A tryptophan in one of the target's helices, with a tyrosine and a phenylalanine nearby, gives this site its aromatic character. The target is a TetR family transcriptional regulator from Pseudomonadota, and the binder is a 63-residue minibinder. Every structure and every shift in binding described here is computed, not measured.

Target sequence: MTKSTRDNLIDTMIDALQRKGLHGVGLNELLAAAEAPKGSLYHHFPGGKTELAVAAIERVGQRAEQAFTALFAHQPDPLDALSTWLQSALGQLQDSAFERGCPLAAVALESGPEDQQIRAALANAFMVIRQALQQQLQRHGYPQPQGLAALFVALYEGGLLQARVAGSSEPLKQAVTTLLDLTRQHRTEPLSP

Starting binder: SSSDAGLSEEDQELVRRFEEYLRNDADGDGVDPDAVVDALDLDPDDFFGNPPLLFAFFRFYQF

Predicted starting complex, target first:
Amino acid sequence: MTKSTRDNLIDTMIDALQRKGLHGVGLNELLAAAEAPKGSLYHHFPGGKTELAVAAIERVGQRAEQAFTALFAHQPDPLDALSTWLQSALGQLQDSAFERGCPLAAVALESGPEDQQIRAALANAFMVIRQALQQQLQRHGYPQPQGLAALFVALYEGGLLQARVAGSSEPLKQAVTTLLDLTRQHRTEPLSP
Amino acid sequence: SSSDAGLSEEDQELVRRFEEYLRNDADGDGVDPDAVVDALDLDPDDFFGNPPLLFAFFRFYQF
């Protein structure tokens, strides 16, 4: 079974967003990288580059949600799930020689007030990610699951941004590891009767 | 093409199968990790109990 042209265009856009952001990718370059026919973009995405970018943003959020659900379901300690997530992120960053960042952050930083469709998609993707984390943390009894989820996403994004420009994993590793260590210490405190 | 020298030959082959599946066979919005593990006929307990494989596999899901 072969991935559809539509799915290949979306995945190629995600890769481009990670490396160049939205303004850095041209449609002909995208079609060539996706090995897609020139007419296929508007066939699959009548709204053009903007519609394709929205689909890419949505797919990133969906994949992260699915990953957290599976990791939390299969790890004996929920914080081990987040540690596994971090290790995967560090590996991807190192394998890309620190060239790949968060596709959501790249687009968010480029967006202006005229980019309402893009901004709505970004806000929703971040919300889906935070809600997935919040639900899993809540199911496993962590305190302040909404705030903890928000903090994890903020530190992940800030750490990735810093790691990319530093050419070093340490900003991401230190920020997220510290959050996980503090969270683990807080979880083990006894409850008042 | 990964430089993960710590993976066994068997685990390197599994990573290659994951990458091929995700490139050629996975539906766009439906790349649920449990569905991928099932489609590749892997034992979930063995897979999720193997951290080096998990680290490689979940690179695909990063945001």

Each mutant is compared with the parent sequence, meaning the best design so far.

Against the parent sequence, F55Y/F58D is predicted to make a far poorer binder. In the parent, binder Phe55 rests on target Thr84 and Gln87, and Phe58 covers target Ala67 and Leu71. The mutant cannot be placed reliably. A carboxylate would suit that nonpolar patch badly, but the pair does not isolate either change.

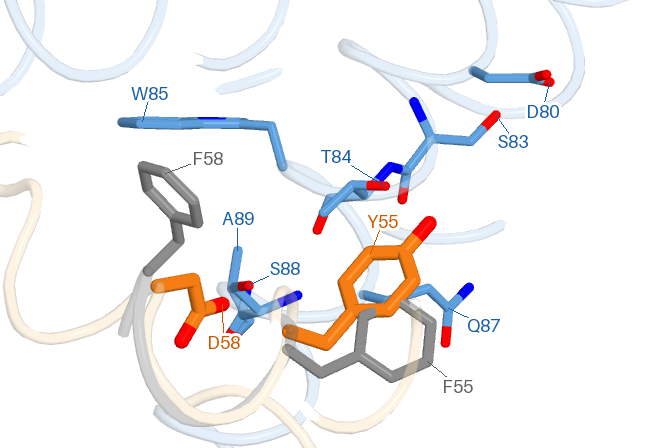
F55Y/F58D laid onto the parent's pose near target Thr84, Gln87 and Ser88, with old side chains gray, new ones orange and target residues blue. Dashes in these pictures mark polar contacts in a single prediction; the discussion ignores those that don't recur across predictions.

With V31F, predicted affinity falls sharply. Binder Val31 sits in a loop against target Arg63. No dependable pose emerges with the larger phenylalanine, so the contacts cannot say why.

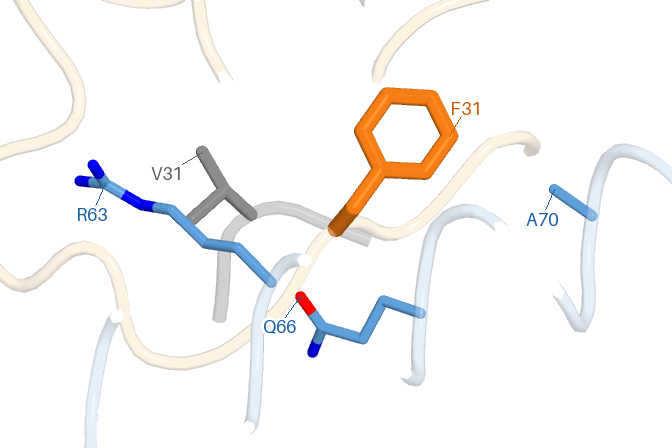
V31F laid onto the parent's pose, beside target Arg63, Gln66 and Ala70.

Swapping in N24D should, by prediction, leave binding about equal. Binder residue 24, in the first helix, hydrogen-bonds to target Lys3 backbone to backbone, which either side chain allows. Binder Arg59 loses a backbone hydrogen bond to target Gln92 at no evident cost. The parent stays.

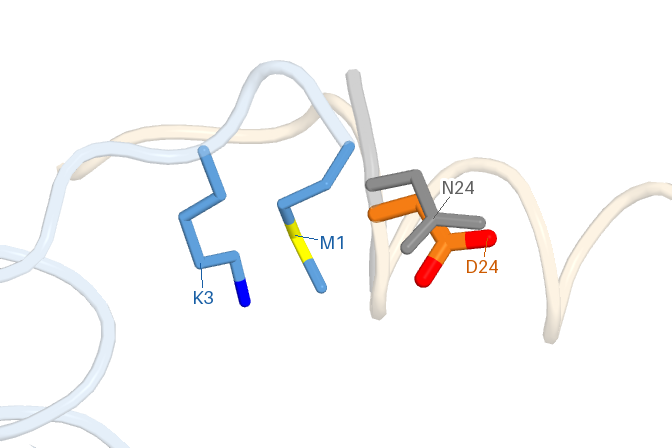
N24D with target Met1 and Lys3.

The D34E mutant is predicted to bind more strongly. Binder Asp34, in the second helix, hydrogen-bonds to target His74, and glutamate keeps that bond. Its extra methylene may let the carboxylate reach the imidazole more comfortably. D34E enters the parent sequence.

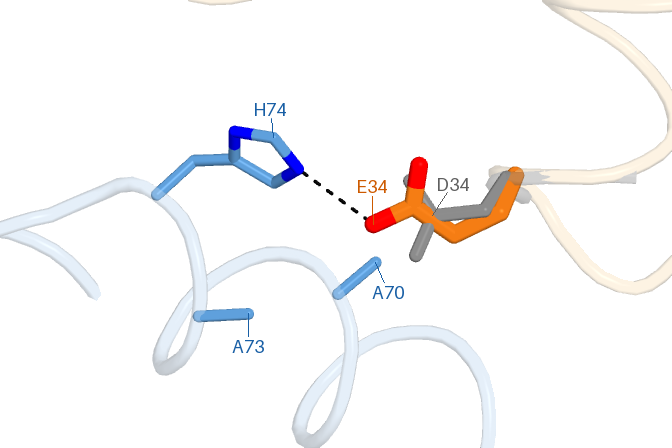
D34E with target Ala70, Ala73 and His74.

Following V31F on this new parent, the target is expected to be bound far worse. Replacing the valine against target Arg63 again leaves no trustworthy pose, so Glu34 does not rescue the change.

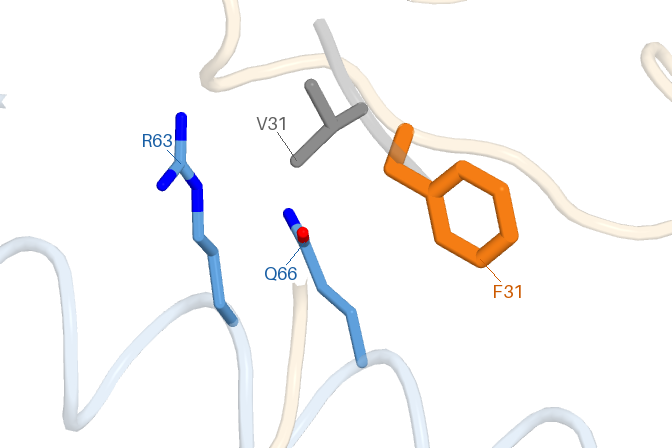
V31F with target Arg63 and Gln66.

The thing to know about P44Q is that it greatly weakens the predicted interaction. Binder Pro44, in the third helix, has no lasting contact with the target, and the mutant's placement is uncertain. Proline restricts the backbone, so it may be helping to shape the binder itself.

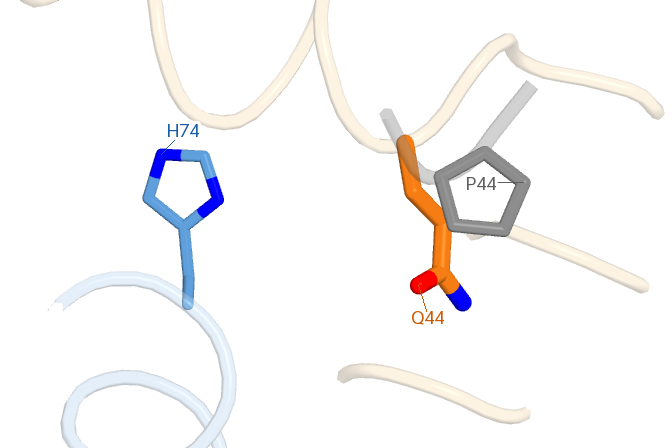
P44Q with target His74.

Relative to the parent sequence, F63H is computed to give a much poorer binder. Phe63, the binder's C-terminal residue, nestles among target Ala64, Phe68, Trp85, Leu104, Ile129, Val153, Tyr156 and Glu157, and its backbone hydrogen-bonds to Tyr156. Histidine yields no reliable pose. Its smaller, polar ring is presumably a poor match for this largely hydrophobic pocket.

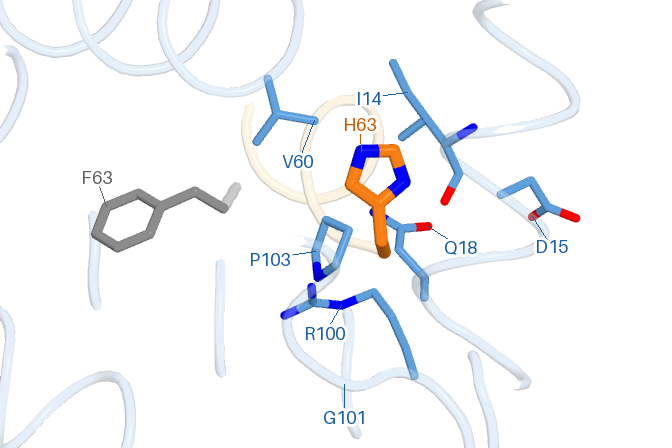
F63H laid onto the parent's pose, with target residues including Gln18, Val60 and Pro103.

With D27N, predicted affinity is roughly retained. Binder loop residue Asp27 lies near the like charge of target Asp7, whereas neutral asparagine only grazes Asp7 and Met1. Binder Gly28 gains a backbone hydrogen bond to target Arg59. The repulsion apparently costs little, and Asp27 stays.

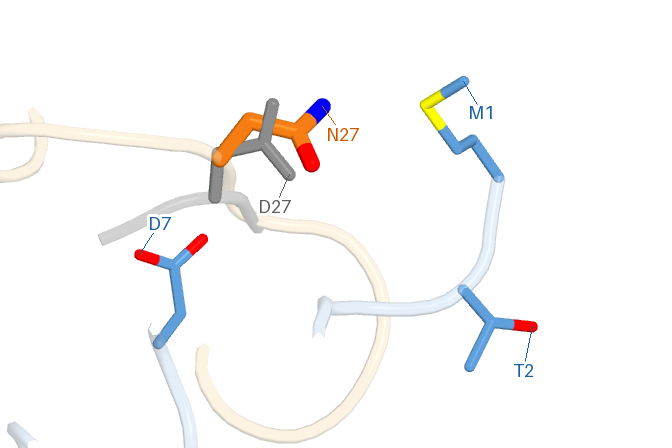
D27N with target Met1, Thr2 and Asp7.

Swapping in P33A/F55P gives a far weaker binder in the prediction. Binder Pro33 lies against target Gln66 and Ala70, while alanine merely brushes Ala70. Pro55 keeps the phenylalanine's contacts with target Thr84, Gln87 and Ser88, but binder Leu54, Phe60 and Phe63 each give up some packing. Lost surface at 33 or proline strain in the fourth helix could be responsible; the pair cannot separate them.

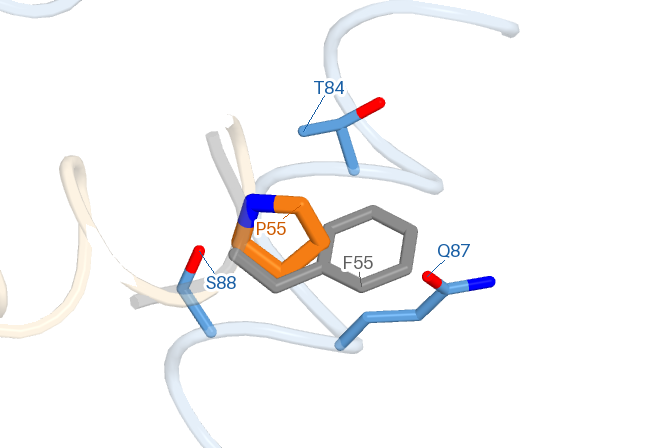
F55P with target Thr84, Gln87 and Ser88.

The Y61L mutant is expected to bind much less strongly. Binder Tyr61, in the fourth helix, lies against target Arg63 and Ala67, and with leucine no pose is convincing. A broad, flat ring may cover this surface better than a branched aliphatic chain.

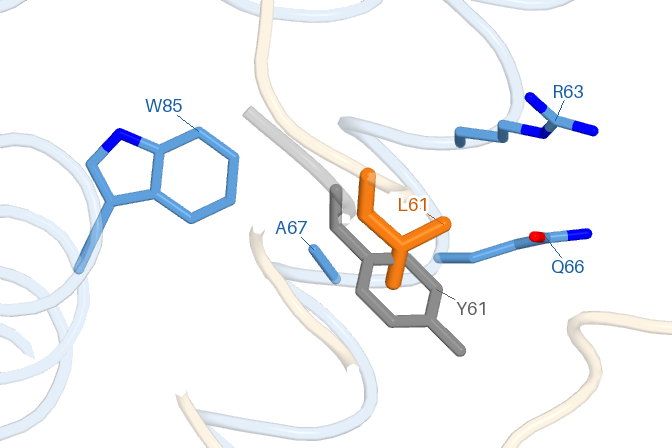
Y61L with target Arg63, Gln66, Ala67 and Trp85.

Following D25E, the target is predicted to be bound about as well as before. Binder Asp25, in the first helix, only skims target Met1, and the longer glutamate settles against it. Contact with a probably mobile chain end seems worth little, and the change is not kept.

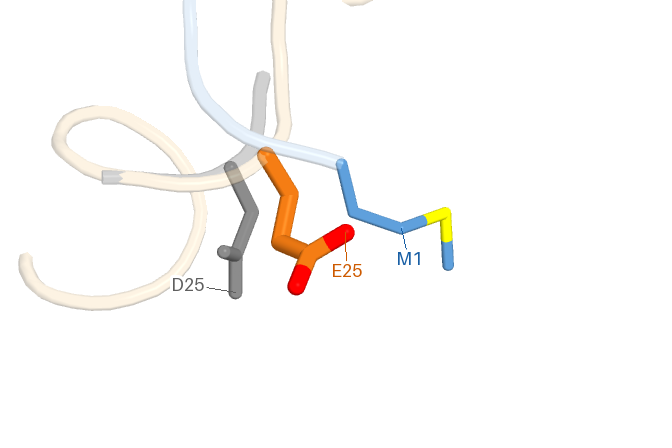
D25E with target Met1.

S3T leaves the modelled interaction essentially alone. Binder Ser3, in the N-terminal loop, hydrogen-bonds to target Asp95, while threonine makes no persistent contact. That bond appears dispensable here, and the parent stands.

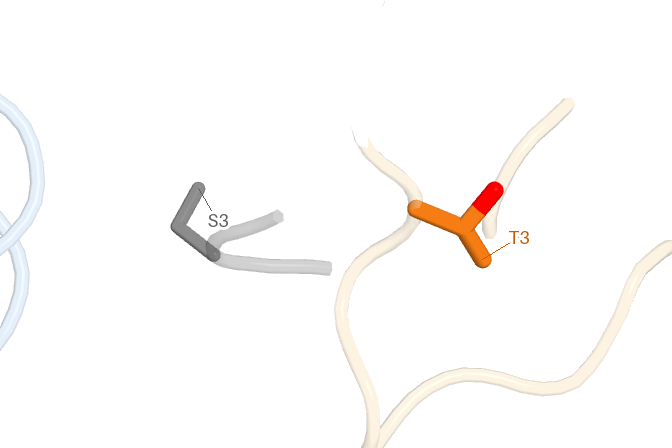
S3T with the parent laid onto the mutant's pose and no target residue near enough to draw.

Against the parent sequence, S2P/V31F is predicted to make a better binder. Binder Ser2 has no regular partner, and Pro2 lightly touches target Gln94 and Asp95. Phe31 rests on target Arg63, as valine did. Binder Tyr61 gains contact with target Trp85, while Phe60 and Phe63 lose some packing.

V31F alone does badly on this same parent, so Pro2 makes the difference in its presence, though the contacts do not explain how. S2P alone is untested, leaving the ring's own contribution unknown. Both changes are carried forward.

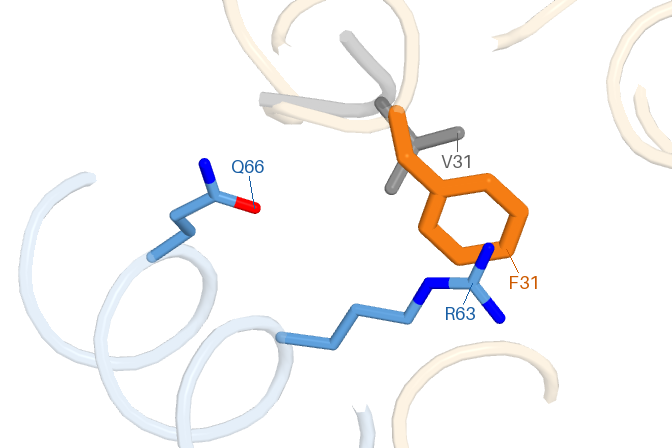
V31F with target Arg63 and Gln66.

With Q62V, predicted affinity drops steeply. Binder Gln62, just past the fourth helix, hydrogen-bonds to target Trp85, including its backbone, and to Tyr156. Valine still touches target Trp85, Ser88, Ala89 and Gln92 but loses those bonds, and binder Ser1, Ser3 and Leu22 lose hydrogen bonds elsewhere. Filling this space without satisfying its polar groups is apparently not enough.

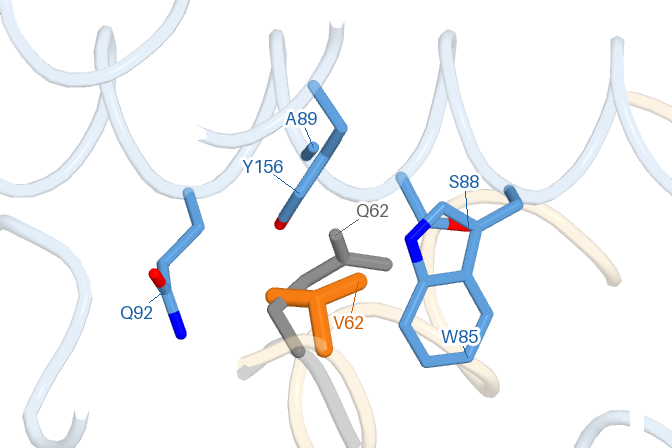
Q62V with target Trp85, Ser88, Ala89, Gln92 and Tyr156.

Swapping in R23K is expected to leave a much weaker binder. Binder Arg23, in the first helix, makes a backbone hydrogen bond to target Lys3, which the new lysine hardly reaches. Binder Tyr61 also loses contact with target Trp85, and Gln62 a hydrogen bond to it. Since charge is conserved, these distant losses suggest a shift in how the binder sits.

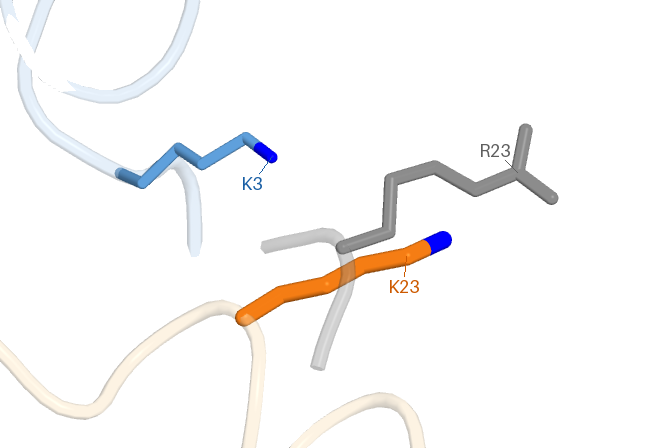
R23K with target Lys3.

The A26P mutant is predicted to bind less strongly. Binder loop residue Ala26 grazes target Lys3, whereas proline leans on Met1. Binder Asp27 is no longer close to target Asp7, but Tyr61 loses Trp85. Proline may redirect the loop at the expense of more useful packing.

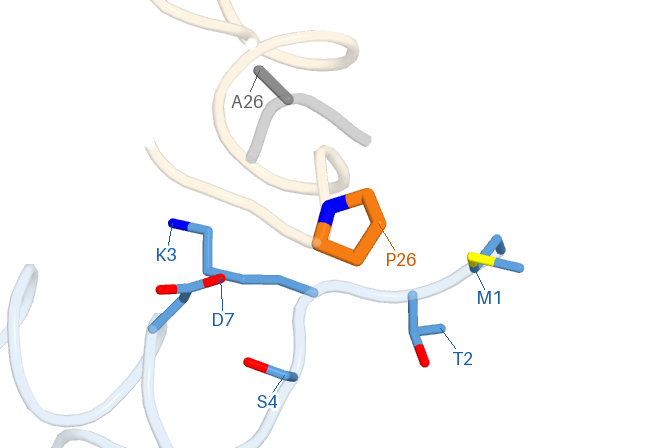
A26P with the parent laid onto the mutant's pose, beside target Met1, Lys3 and Asp7.

Following F55V, the target is expected to be bound better than by the parent. Valine gives up the phenylalanine's contact with target Thr84 but keeps Gln87 and the backbone hydrogen bond to Ser88. Binder Asp29 gains a hydrogen bond to target Gln66, and Glu34 now lies against Ala70. A smaller side chain may let the binder seat better; proline, also small, was tried only alongside P33A and constrains the helix. F55V is kept.

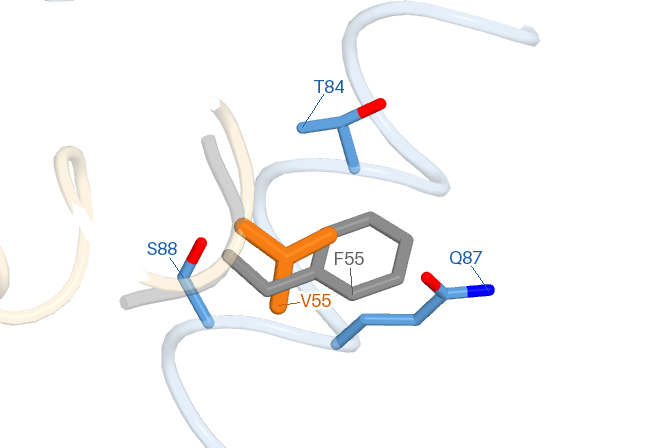
F55V with target Thr84, Gln87 and Ser88.

The best design overall is S2P/V31F/D34E/F55V, which has a confidently modelled interface and is predicted to bind far better than the starting binder.

Final binder: SPSDAGLSEEDQELVRRFEEYLRNDADGDGFDPEAVVDALDLDPDDFFGNPPLLVAFFRFYQF

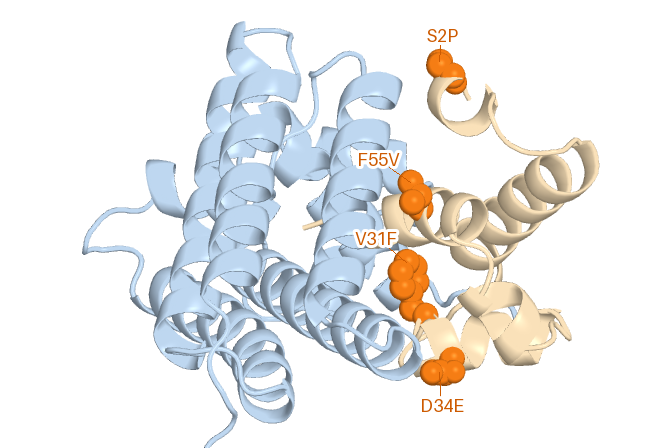
The final complex, with the target pale blue, the binder pale orange and side chains that differ from the start as orange spheres.

The predictions favor a binder anchored by its C-terminal residues around target Trp85: phenylalanine at binder position 63 for the hydrophobic pocket, glutamine at 62 to hydrogen-bond with Trp85 and Tyr156, and tyrosine at 61 over Ala67 and Trp85. Binder Phe58 and Pro33 cover the neighboring nonpolar surface and Arg59 pairs with target Asp95, although none is tested singly. Glutamate is preferred at 34, facing target His74, and valine at 55, beside target Gln87. Phe31 is favored only in company with Pro2.

The predictions argue against histidine at 63, valine at 62 and leucine at 61, and against P44Q, R23K, A26P and the pairs F55Y/F58D and P33A/F55P. Conservative changes at binder positions 3, 24, 25 and 27 are tolerated but bring no clear predicted gain.